# An antibody Fv against a Providencia BIG2 domain-containing protein

The starting design was an antibody Fv that sat across strands and adjoining loops of its target, a BIG2 domain-containing protein from Providencia. All structures and binding effects described here were computed, and none was measured.

Target sequence: MPVSELTIDKPIATGVVGEVILLNLTLTPANASNQNATWKSSDTAKATVNTAGKVTLKAAGKVTITATVDDVTVNSVITINEKANNG

Starting design: VH: EVQLVQSGAEVKKPGSSVKVSCKASGYTFTNSSMHWVRQAPGQGLEWIGHIITAKPQVNYNQKFKDRATLTVDKSTSTAYMELSSLRSEDTAVYYCARNDLWRLGGDVFDIWGQGTLVTVSS VL: DIQMTQSPSSVSASVGDRVTITCKASQGIDPQLAWYQQKPGKSPKLLIYAAGNLYSGVPSRFSDSGSGTDFTLTISSLQPEDFATYFCQQTDTAPLTFGGGTKVEIK

Folding the sequences together gives this model.
């Protein structure tokens, strides 16, 4: 049974260089026959994403992370800030 | 001590199934994904898939999608890999391996189980 | 699938030698590469992750270099305990794939 609906817990997020953001998907139906998610980053110099939705923030800027299951897609738009310089 | 302890070696006939367990200790099981990787005798490593233990949610290598089933039991911090319709080519050492979802970039495996030899022969 | 081509398949070396092992990905994976050491009968051990990050407890004689598709593991001065098989792994995109391995043998 293919995925009919896909949602992401953080459609918008903010983080700091060096942080990790975990993006969680919810599939409908929950027992879909294909649960393999494909993850892409719009700019791997700014952020990378692994097979579990683990986003590693590498450089300041704005990046879109896209997840796809059965041709259904969702996005997370992440704004990445420089580390604060505390002294 | 962080460790992954797998079930013992198995001898199976072609066409049967095997279920390998992997018990985690010394860390928060639900902060991880559990990966399964096999190594045929004298060969390299082949990724079977993973399960995000908190959900759970699976991702399979397409090669194994119709035969492999990954599950977890959160109450015992144990992951399972079941492989059905076994053939002689499935003879390998099967490893579970942890990816921490909050540390170390990418899908890296910082803790591995000891391996489970599965032998498929008539 | 991202193919990982590792070379050489084996190398014979003496204690104290500098050993280099190369790994080439069929597409850009930078920096999502890991290196593992595996001794006979044992599970792999993580050496280096996310290209250039030495895992805790790994001796400083291990290092890597490279970017994009081309990566190199270096053992600066080979020790007796370093005789093992080494694998690269792309850590970025499913299906996760490994190099074919490089066996480091004592000459």
């Amino acid at each position: 049974m293919p995925v009919s609906e896909l949602t992401i817990d953080k459609p918008i997020a903010t983080g700091v260089v060096g942080e990790v953001i975990l993006l969680n998907l919810t599939l409908t139906p929950a027992n879909a026959s294909n649960q393999n998610a494909t993850w892409k980053s719009s700019d791997t110099a700014k952020a990378t994403v692994n097979t579990a939705g683990k986003v590693t923030l590498k450089a300041a800027g704005k990046v879109t992370i896209t997840a796809t299951v059965d041709d259904v897609t969702v996005n997370s738009v992440i704004t990445i800030n420089e580390k604060a310089n505390n002294g | 001590e962080v460790q992954l302890v797998q079930s013992g070696a198995e001898v199976k006939k072609p066409g049967s199934s095997v279920k390998v367990s992997c018990k985690a200790s010394g860390y928060t099981f639900t902060n991880s994904s559990m990966h399964w990787v096999r190594q045929a005798p004298g060969q390299g490593l082949e990724w079977i898939g993973h399960i995000i233990t908190a959900k759970p949610q699976v991702n399979y290598n397409q090669k194994f999608k119709d035969r492999a089933t990954l599950t977890v039991d959160k109450s015992t911090s144990t992951a399972y890999m079941e492989l059905s319709s076994l053939r002689s080519e499935d003879t390998a050492v099967y490893y579970c391996a942890r990816n921490d979802l909050w540390r170390l970039g990418g899908d890296v495996f910082d803790i591995w189980g000891q391996g489970t030899l599965v032998t498929v022969s008539s | 699938d991202i193919q990982m081509t590792q070379s050489p398949s084996s190398v014979s070396a003496s204690v104290g030698d500098r050993v280099t092992i190369t790994c080439k990905a069929s597409q850009g994976i930078d920096p999502q590469l890991a290196w593992y050491q595996q001794k006979p009968g044992k599970s792999p051990k993580l050496l280096i992750y996310a290209a250039g990050n030495l895992y805790s407890g790994v001796p400083s004689r291990f290092s890597d270099s490279g970017s994009g598709t081309d990566f190199t593991l270096t053992i600066s001065s080979l020790q007796p305990e370093d005789f093992a098989t080494y694998f690269c792994q792309q850590t970025d995109t499913a299906p996760l794939t490994f190099g074919g391995g490089t066996k480091v043998e004592i000459k």

Binder residues carry H: (heavy) or L: (light) and are numbered sequentially along each chain; target residues have no prefix. CDR-H3 lay against Leu22 and hydrogen-bonded to Asn50, Thr51 and Lys54. CDR-H2 reached Leu25, Gln35 to Ala37, Thr51 and Ala52, while the light chain touched Thr51 and Lys58.

## 1. H:G105A and L:L96F

H:Gly105 grazed Lys54 and Thr56, and L:Leu96 in CDR-L3 grazed Thr51. With both enlarged, the design ranked far worse than the start. No reliable pose emerged, and neither edit could be singled out.

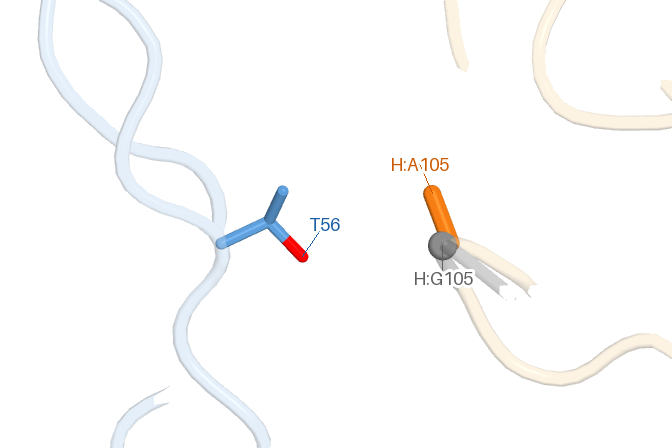
H:G105A overlaid on the earlier pose near Thr56, with the old side chain gray, the new orange and target residues blue. Each close-up shows one of several predicted models, with close polar atoms joined by dashes; the text goes by what most predictions agree on, which may be fewer bonds.

## 2. H:H50R

H:His50 in CDR-H2 rested against Thr51 and hydrogen-bonded to it. Arginine was predicted to impair binding severely. The complex could not be placed with confidence; a long, charged side chain may fit poorly where the compact ring sat.

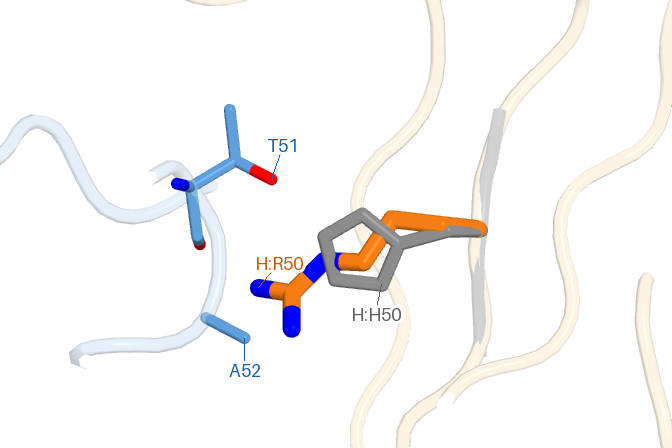
H:H50R overlaid on the earlier pose, with Thr51 and Ala52.

## 3. L:P31D

L:Pro31 in CDR-L1 lay against Lys58. With aspartate, predicted affinity rose, and the edit was carried forward. L:Asp31 formed a salt bridge with Lys58, and neighboring L:Asp30 gained a hydrogen bond to Thr44. Charge pairing probably suited the lysine better than nonpolar contact.

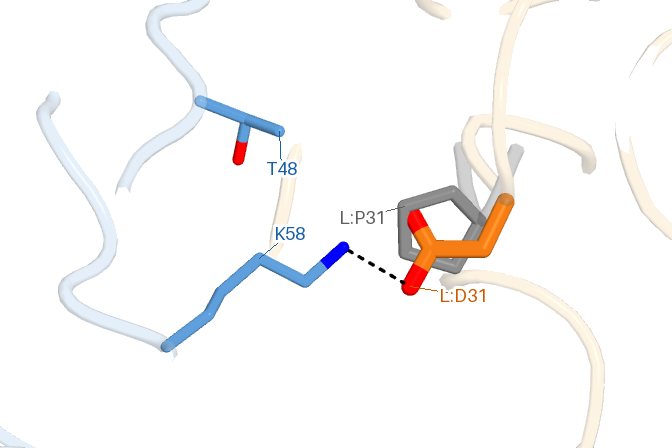
L:P31D with Thr48 and Lys58.

## 4. H:G106A

The backbone of H:Gly106 in CDR-H3 hydrogen-bonded to Asn50 and Lys54. Alanine ranked far worse than the best design so far. Its pose was uncertain, but the loop may need glycine's small size or unusual backbone angles here.

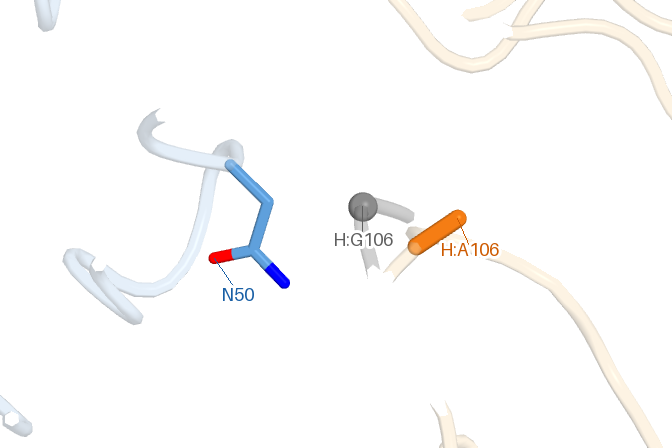
H:G106A with Asn50.

## 5. H:R103Y

H:Arg103 held Lys54 through a backbone hydrogen bond. Predicted affinity fell sharply with tyrosine. The new residue made no lasting target contact, and the backbone bond from H:Val58 to Gln35 also disappeared. Since arginine's contact used its backbone, the side chain may have mattered through loop shape.

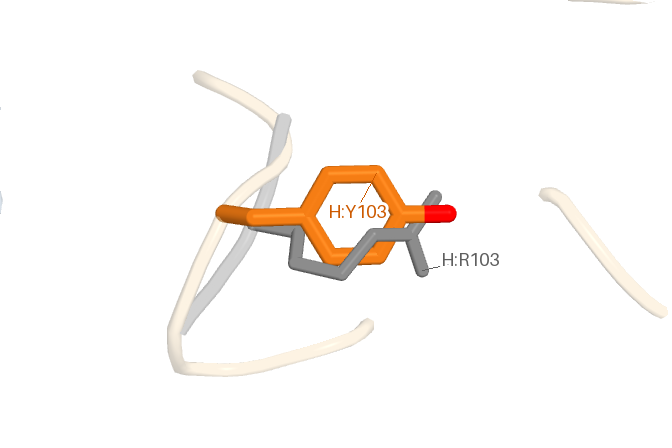
H:R103Y, with no target residue close enough to draw.

## 6. H:H50E and H:Q57F

H:His50 bonded to Thr51, while H:Gln57 only brushed Leu25, Leu27, Gln35 and Ala37. Together these CDR-H2 edits were predicted to be very harmful. No dependable pose resulted. Losing histidine was a plausible cause, given design 2, but phenylalanine could have contributed.

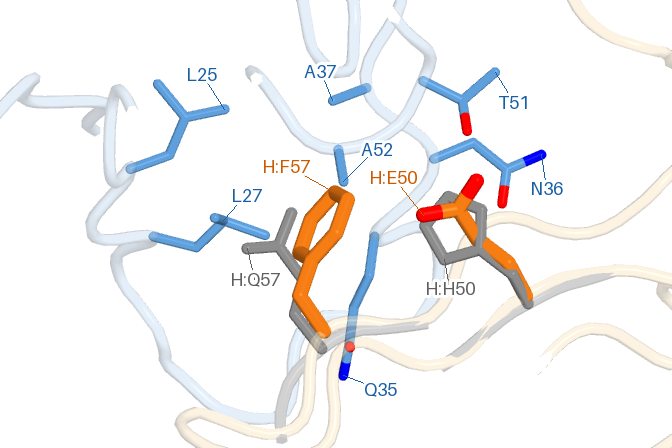
H:H50E and H:Q57F overlaid on the earlier pose, with Leu25, Leu27, Gln35 to Ala37, Thr51 and Ala52.

## 7. H:L101I

H:Leu101 in CDR-H3 made a hydrophobic contact with Leu22 on a target strand. Its isomer isoleucine ranked far worse. The binding geometry was left unresolved, though branching next to the backbone may have disturbed the fit.

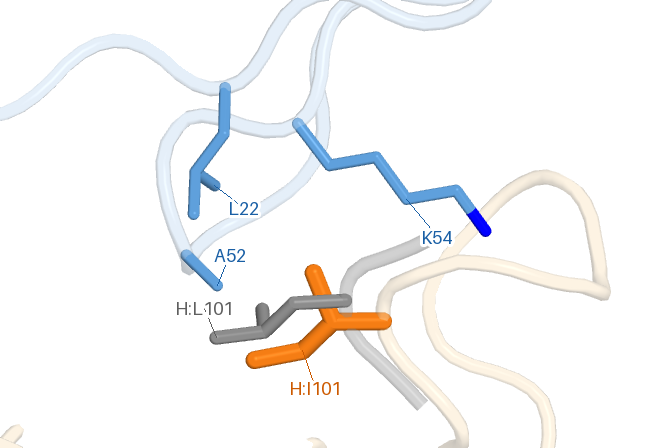
H:L101I with Leu22, Ala52 and Lys54.

## 8. H:D107W

H:Asp107 in CDR-H3 nestled against Asn50 and Thr51, hydrogen-bonding to both and to the Thr51 backbone. Tryptophan was predicted to impair binding greatly. No trustworthy pose was found, and a bulky indole was probably a poor substitute in this polar network.

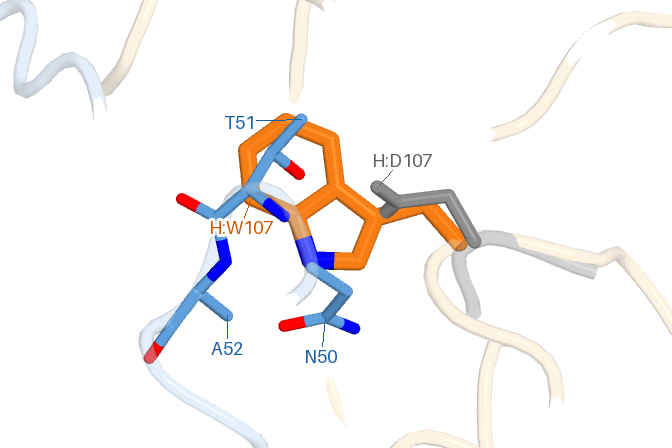
H:D107W overlaid on the earlier pose, with Asn50, Thr51 and Ala52.

## 9. H:L104P

In the best design so far, H:Leu104 made only glancing contact with Lys54. Proline was predicted to improve binding greatly and was kept. Its ring settled against Val20, and the H:Gly105 backbone gained hydrogen bonds to Lys54 and Thr56, although H:Gly106 lost its bond to Asn50 and H:Lys55 its contact with Asn24. Proline restricts the backbone and may have held CDR-H3 in a shape matching the strands.

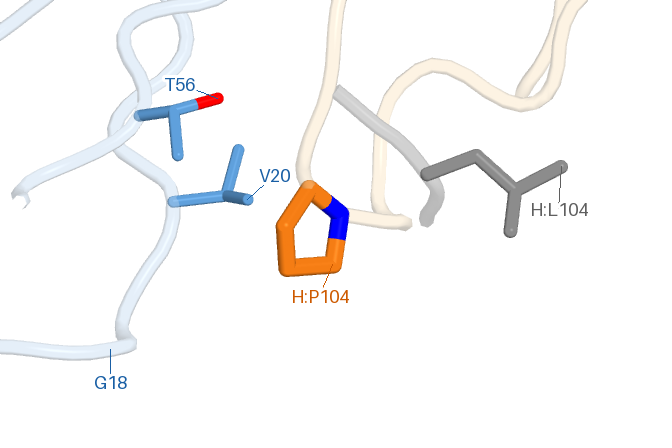
H:L104P with Gly18, Val20 and Thr56.

## 10. H:G105K

H:Gly105 now bonded to Lys54 and Thr56 through its backbone. With lysine there, predicted affinity fell steeply. The new residue merely skimmed Lys54, H:Asn99 lost its bond to Lys54, and H:Asp107 lost part of its hold on Thr51. Added bulk, perhaps worsened by like charges, probably displaced the loop.

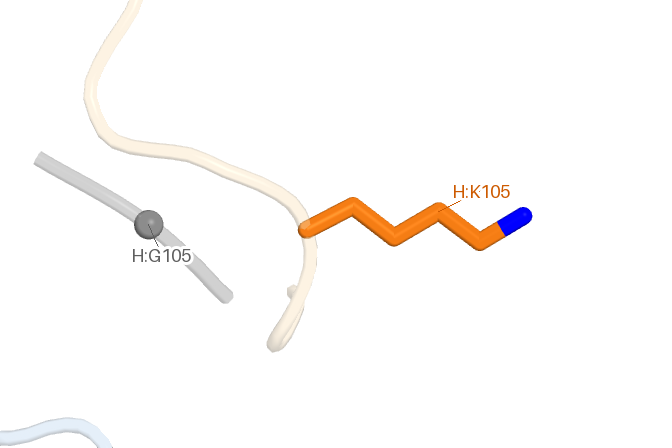
H:G105K, with the old binder overlaid on the new pose and no target residue close enough to draw.

## 11. H:L101I and H:W102M

H:Leu101 and H:Trp102 both pressed against Leu22. The double edit ranked far worse. Isoleucine still reached Leu22, but methionine only brushed Val20; H:Gln57 gained a bond to the Gln35 backbone. Losing the aromatic ring may have hurt, although H:L101I alone had already ranked poorly.

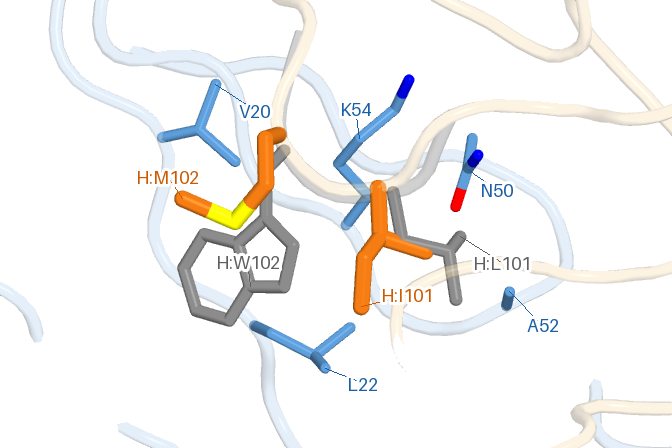
H:L101I and H:W102M with Val20, Leu22, Asn50, Ala52 and Lys54.

## 12. H:V58I

H:Val58 in CDR-H2 leaned on Gln35. Isoleucine was predicted to be harmless, ranking about the same, and was not kept. It touched Asn34 and formed a backbone-to-backbone bond with Ser33. Among other shifts, H:Lys55 traded its bond to the Leu25 backbone for one to Thr26. This region seemed to allow comparable alternative arrangements.

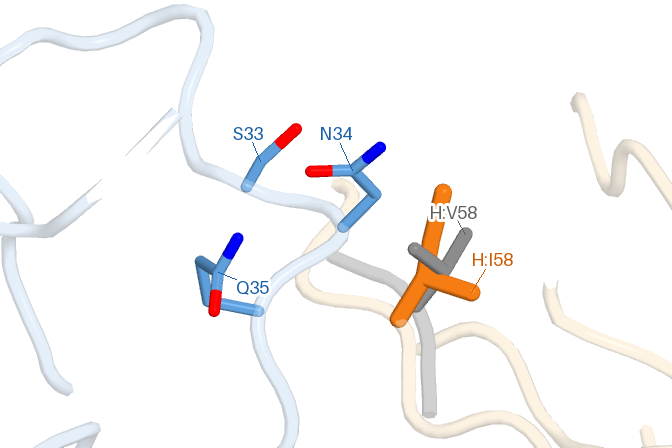
H:V58I with Ser33, Asn34 and Gln35.

## 13. H:P56G and H:W102Y

H:Pro56 in CDR-H2 had no persistent target contact, whereas H:Trp102 lay on Leu22. This design ranked better, and both edits were carried forward. Tyrosine preserved the aromatic contact with Leu22, and glycine lightly touched Gln35. New hydrogen bonds joined H:Lys55 to Thr26 and H:Gln57 to the Leu25 backbone. A more flexible CDR-H2 may have settled closer, but neither edit was tested alone.

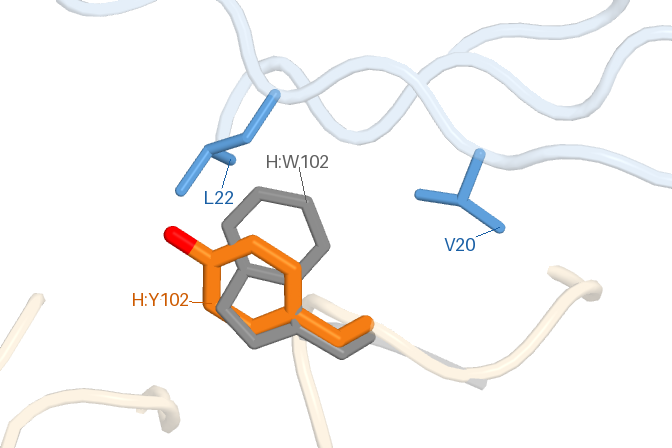
H:W102Y with Val20 and Leu22.

## 14. L:D31L

L:Asp31 formed the salt bridge with Lys58. Leucine was predicted to impair binding. It found no stable partner, and H:Val58 lost its backbone bond to Gln35. As with the original proline, a nonpolar residue apparently served Lys58 less well than a carboxylate.

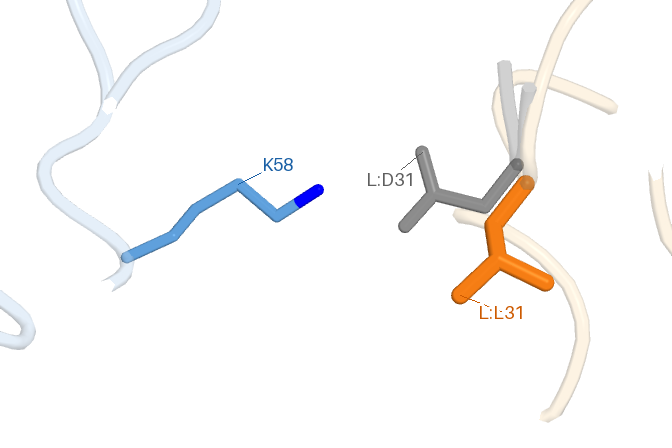
L:D31L with Lys58.

## 15. H:D107N

H:Asp107 still engaged Asn50 and Thr51. Asparagine, similar in size but neutral, ranked far worse. It kept most contacts but lost the bond to the Thr51 backbone, which H:His50 now bonded instead; H:Lys65 also gained a bond to Asn34. The site may need both acceptor oxygens of a carboxylate, though these modest contact changes hardly explained so large a drop.

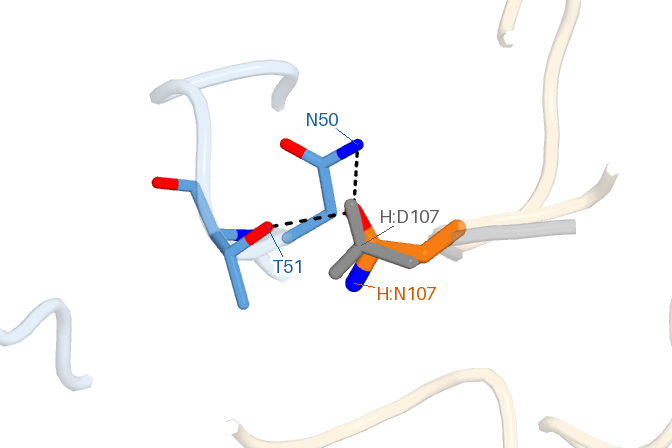
H:D107N with Asn50 and Thr51.

## 16. H:L101M

H:Leu101 sat against Leu22. Predicted affinity fell with methionine, even though it touched both Leu22 and Ala52 and H:Lys55 regained contact with Asn24. The contacts did not explain the loss. Together with the isoleucine result, it suggested that leucine's particular shape mattered.

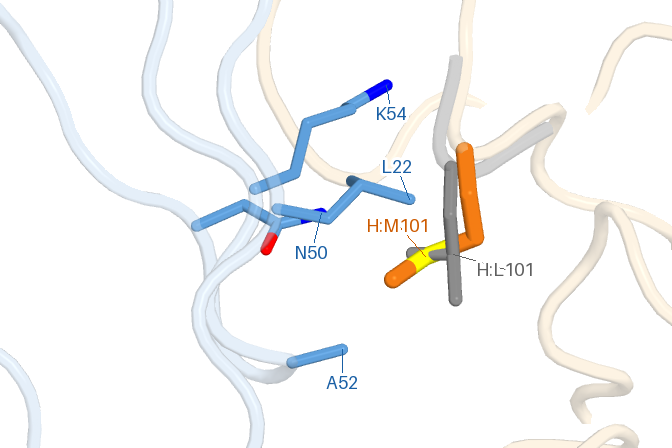
H:L101M with Leu22, Asn50, Ala52 and Lys54.

## 17. H:L101I and H:D107G

H:Leu101 covered Leu22, and H:Asp107 bonded to Asn50 and Thr51. Replacing both was predicted to be very harmful. No convincing pose remained. Each position had been sensitive on its own, so either edit could have been responsible.

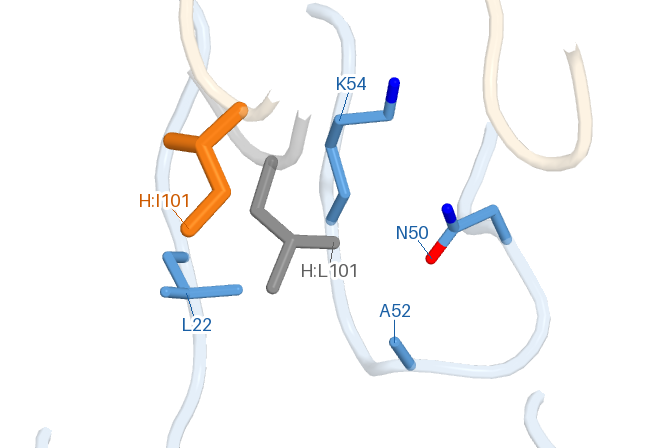
H:L101I overlaid on the earlier pose, with Leu22, Asn50, Ala52 and Lys54.

## 18. H:V58L and H:G105D

H:Val58 touched Gln35 and made a backbone bond to it, while the H:Gly105 backbone bonded to Lys54 and Thr56. The pair ranked worse than the best design so far. Leucine retained valine's contacts, and aspartate exchanged glycine's bonds for a salt bridge with Lys54. H:Pro104 also reached Thr56, and H:Gly106 bonded to Asn50 again. The lost backbone bonds may have outweighed these gains, but the edits were not separated.

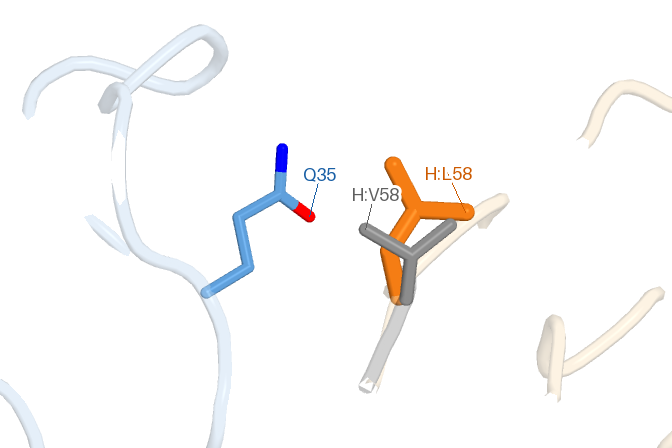
H:V58L with Gln35.

## The best-ranked design

Design 13 was the best overall, carrying L:P31D, H:L104P, H:P56G and H:W102Y. It ranked far better than the start, and its interface was predicted with confidence.

Final sequence: VH: EVQLVQSGAEVKKPGSSVKVSCKASGYTFTNSSMHWVRQAPGQGLEWIGHIITAKGQVNYNQKFKDRATLTVDKSTSTAYMELSSLRSEDTAVYYCARNDLYRPGGDVFDIWGQGTLVTVSS VL: DIQMTQSPSSVSASVGDRVTITCKASQGIDDQLAWYQQKPGKSPKLLIYAAGNLYSGVPSRFSDSGSGTDFTLTISSLQPEDFATYFCQQTDTAPLTFGGGTKVEIK

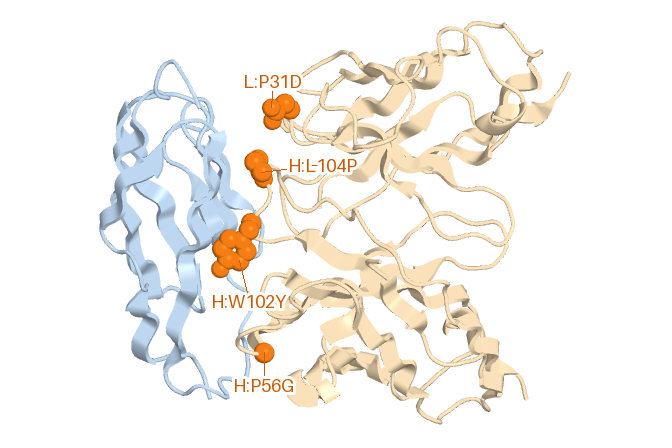
The final complex, with the target pale blue, the binder pale orange and side chains that differ from the start as orange spheres.

## What this target wants from a binder

The predictions favored a CDR-H3 that presented its backbone to Lys54 and Thr56, with H:Pro104 against Val20 followed by H:Gly105 and H:Gly106. Every design that replaced either glycine ranked lower, even one that added a salt bridge. Leu22 was best served by H:Leu101 and an aromatic residue at H:102, and the polar patch at Asn50 and Thr51 by H:Asp107 and H:His50. Lys58 favored the negative charge of L:Asp31.

CDR-H2 added hydrogen bonds to Leu25, Thr26 and Gln35 to Ala37, and tolerated valine or isoleucine at H:58. The predictions argued against tyrosine in place of H:Arg103, arginine at H:50 and nonpolar residues at L:31. They also disfavored seemingly conservative edits at the center of the interface, notably isoleucine or methionine at H:101 and asparagine at H:107.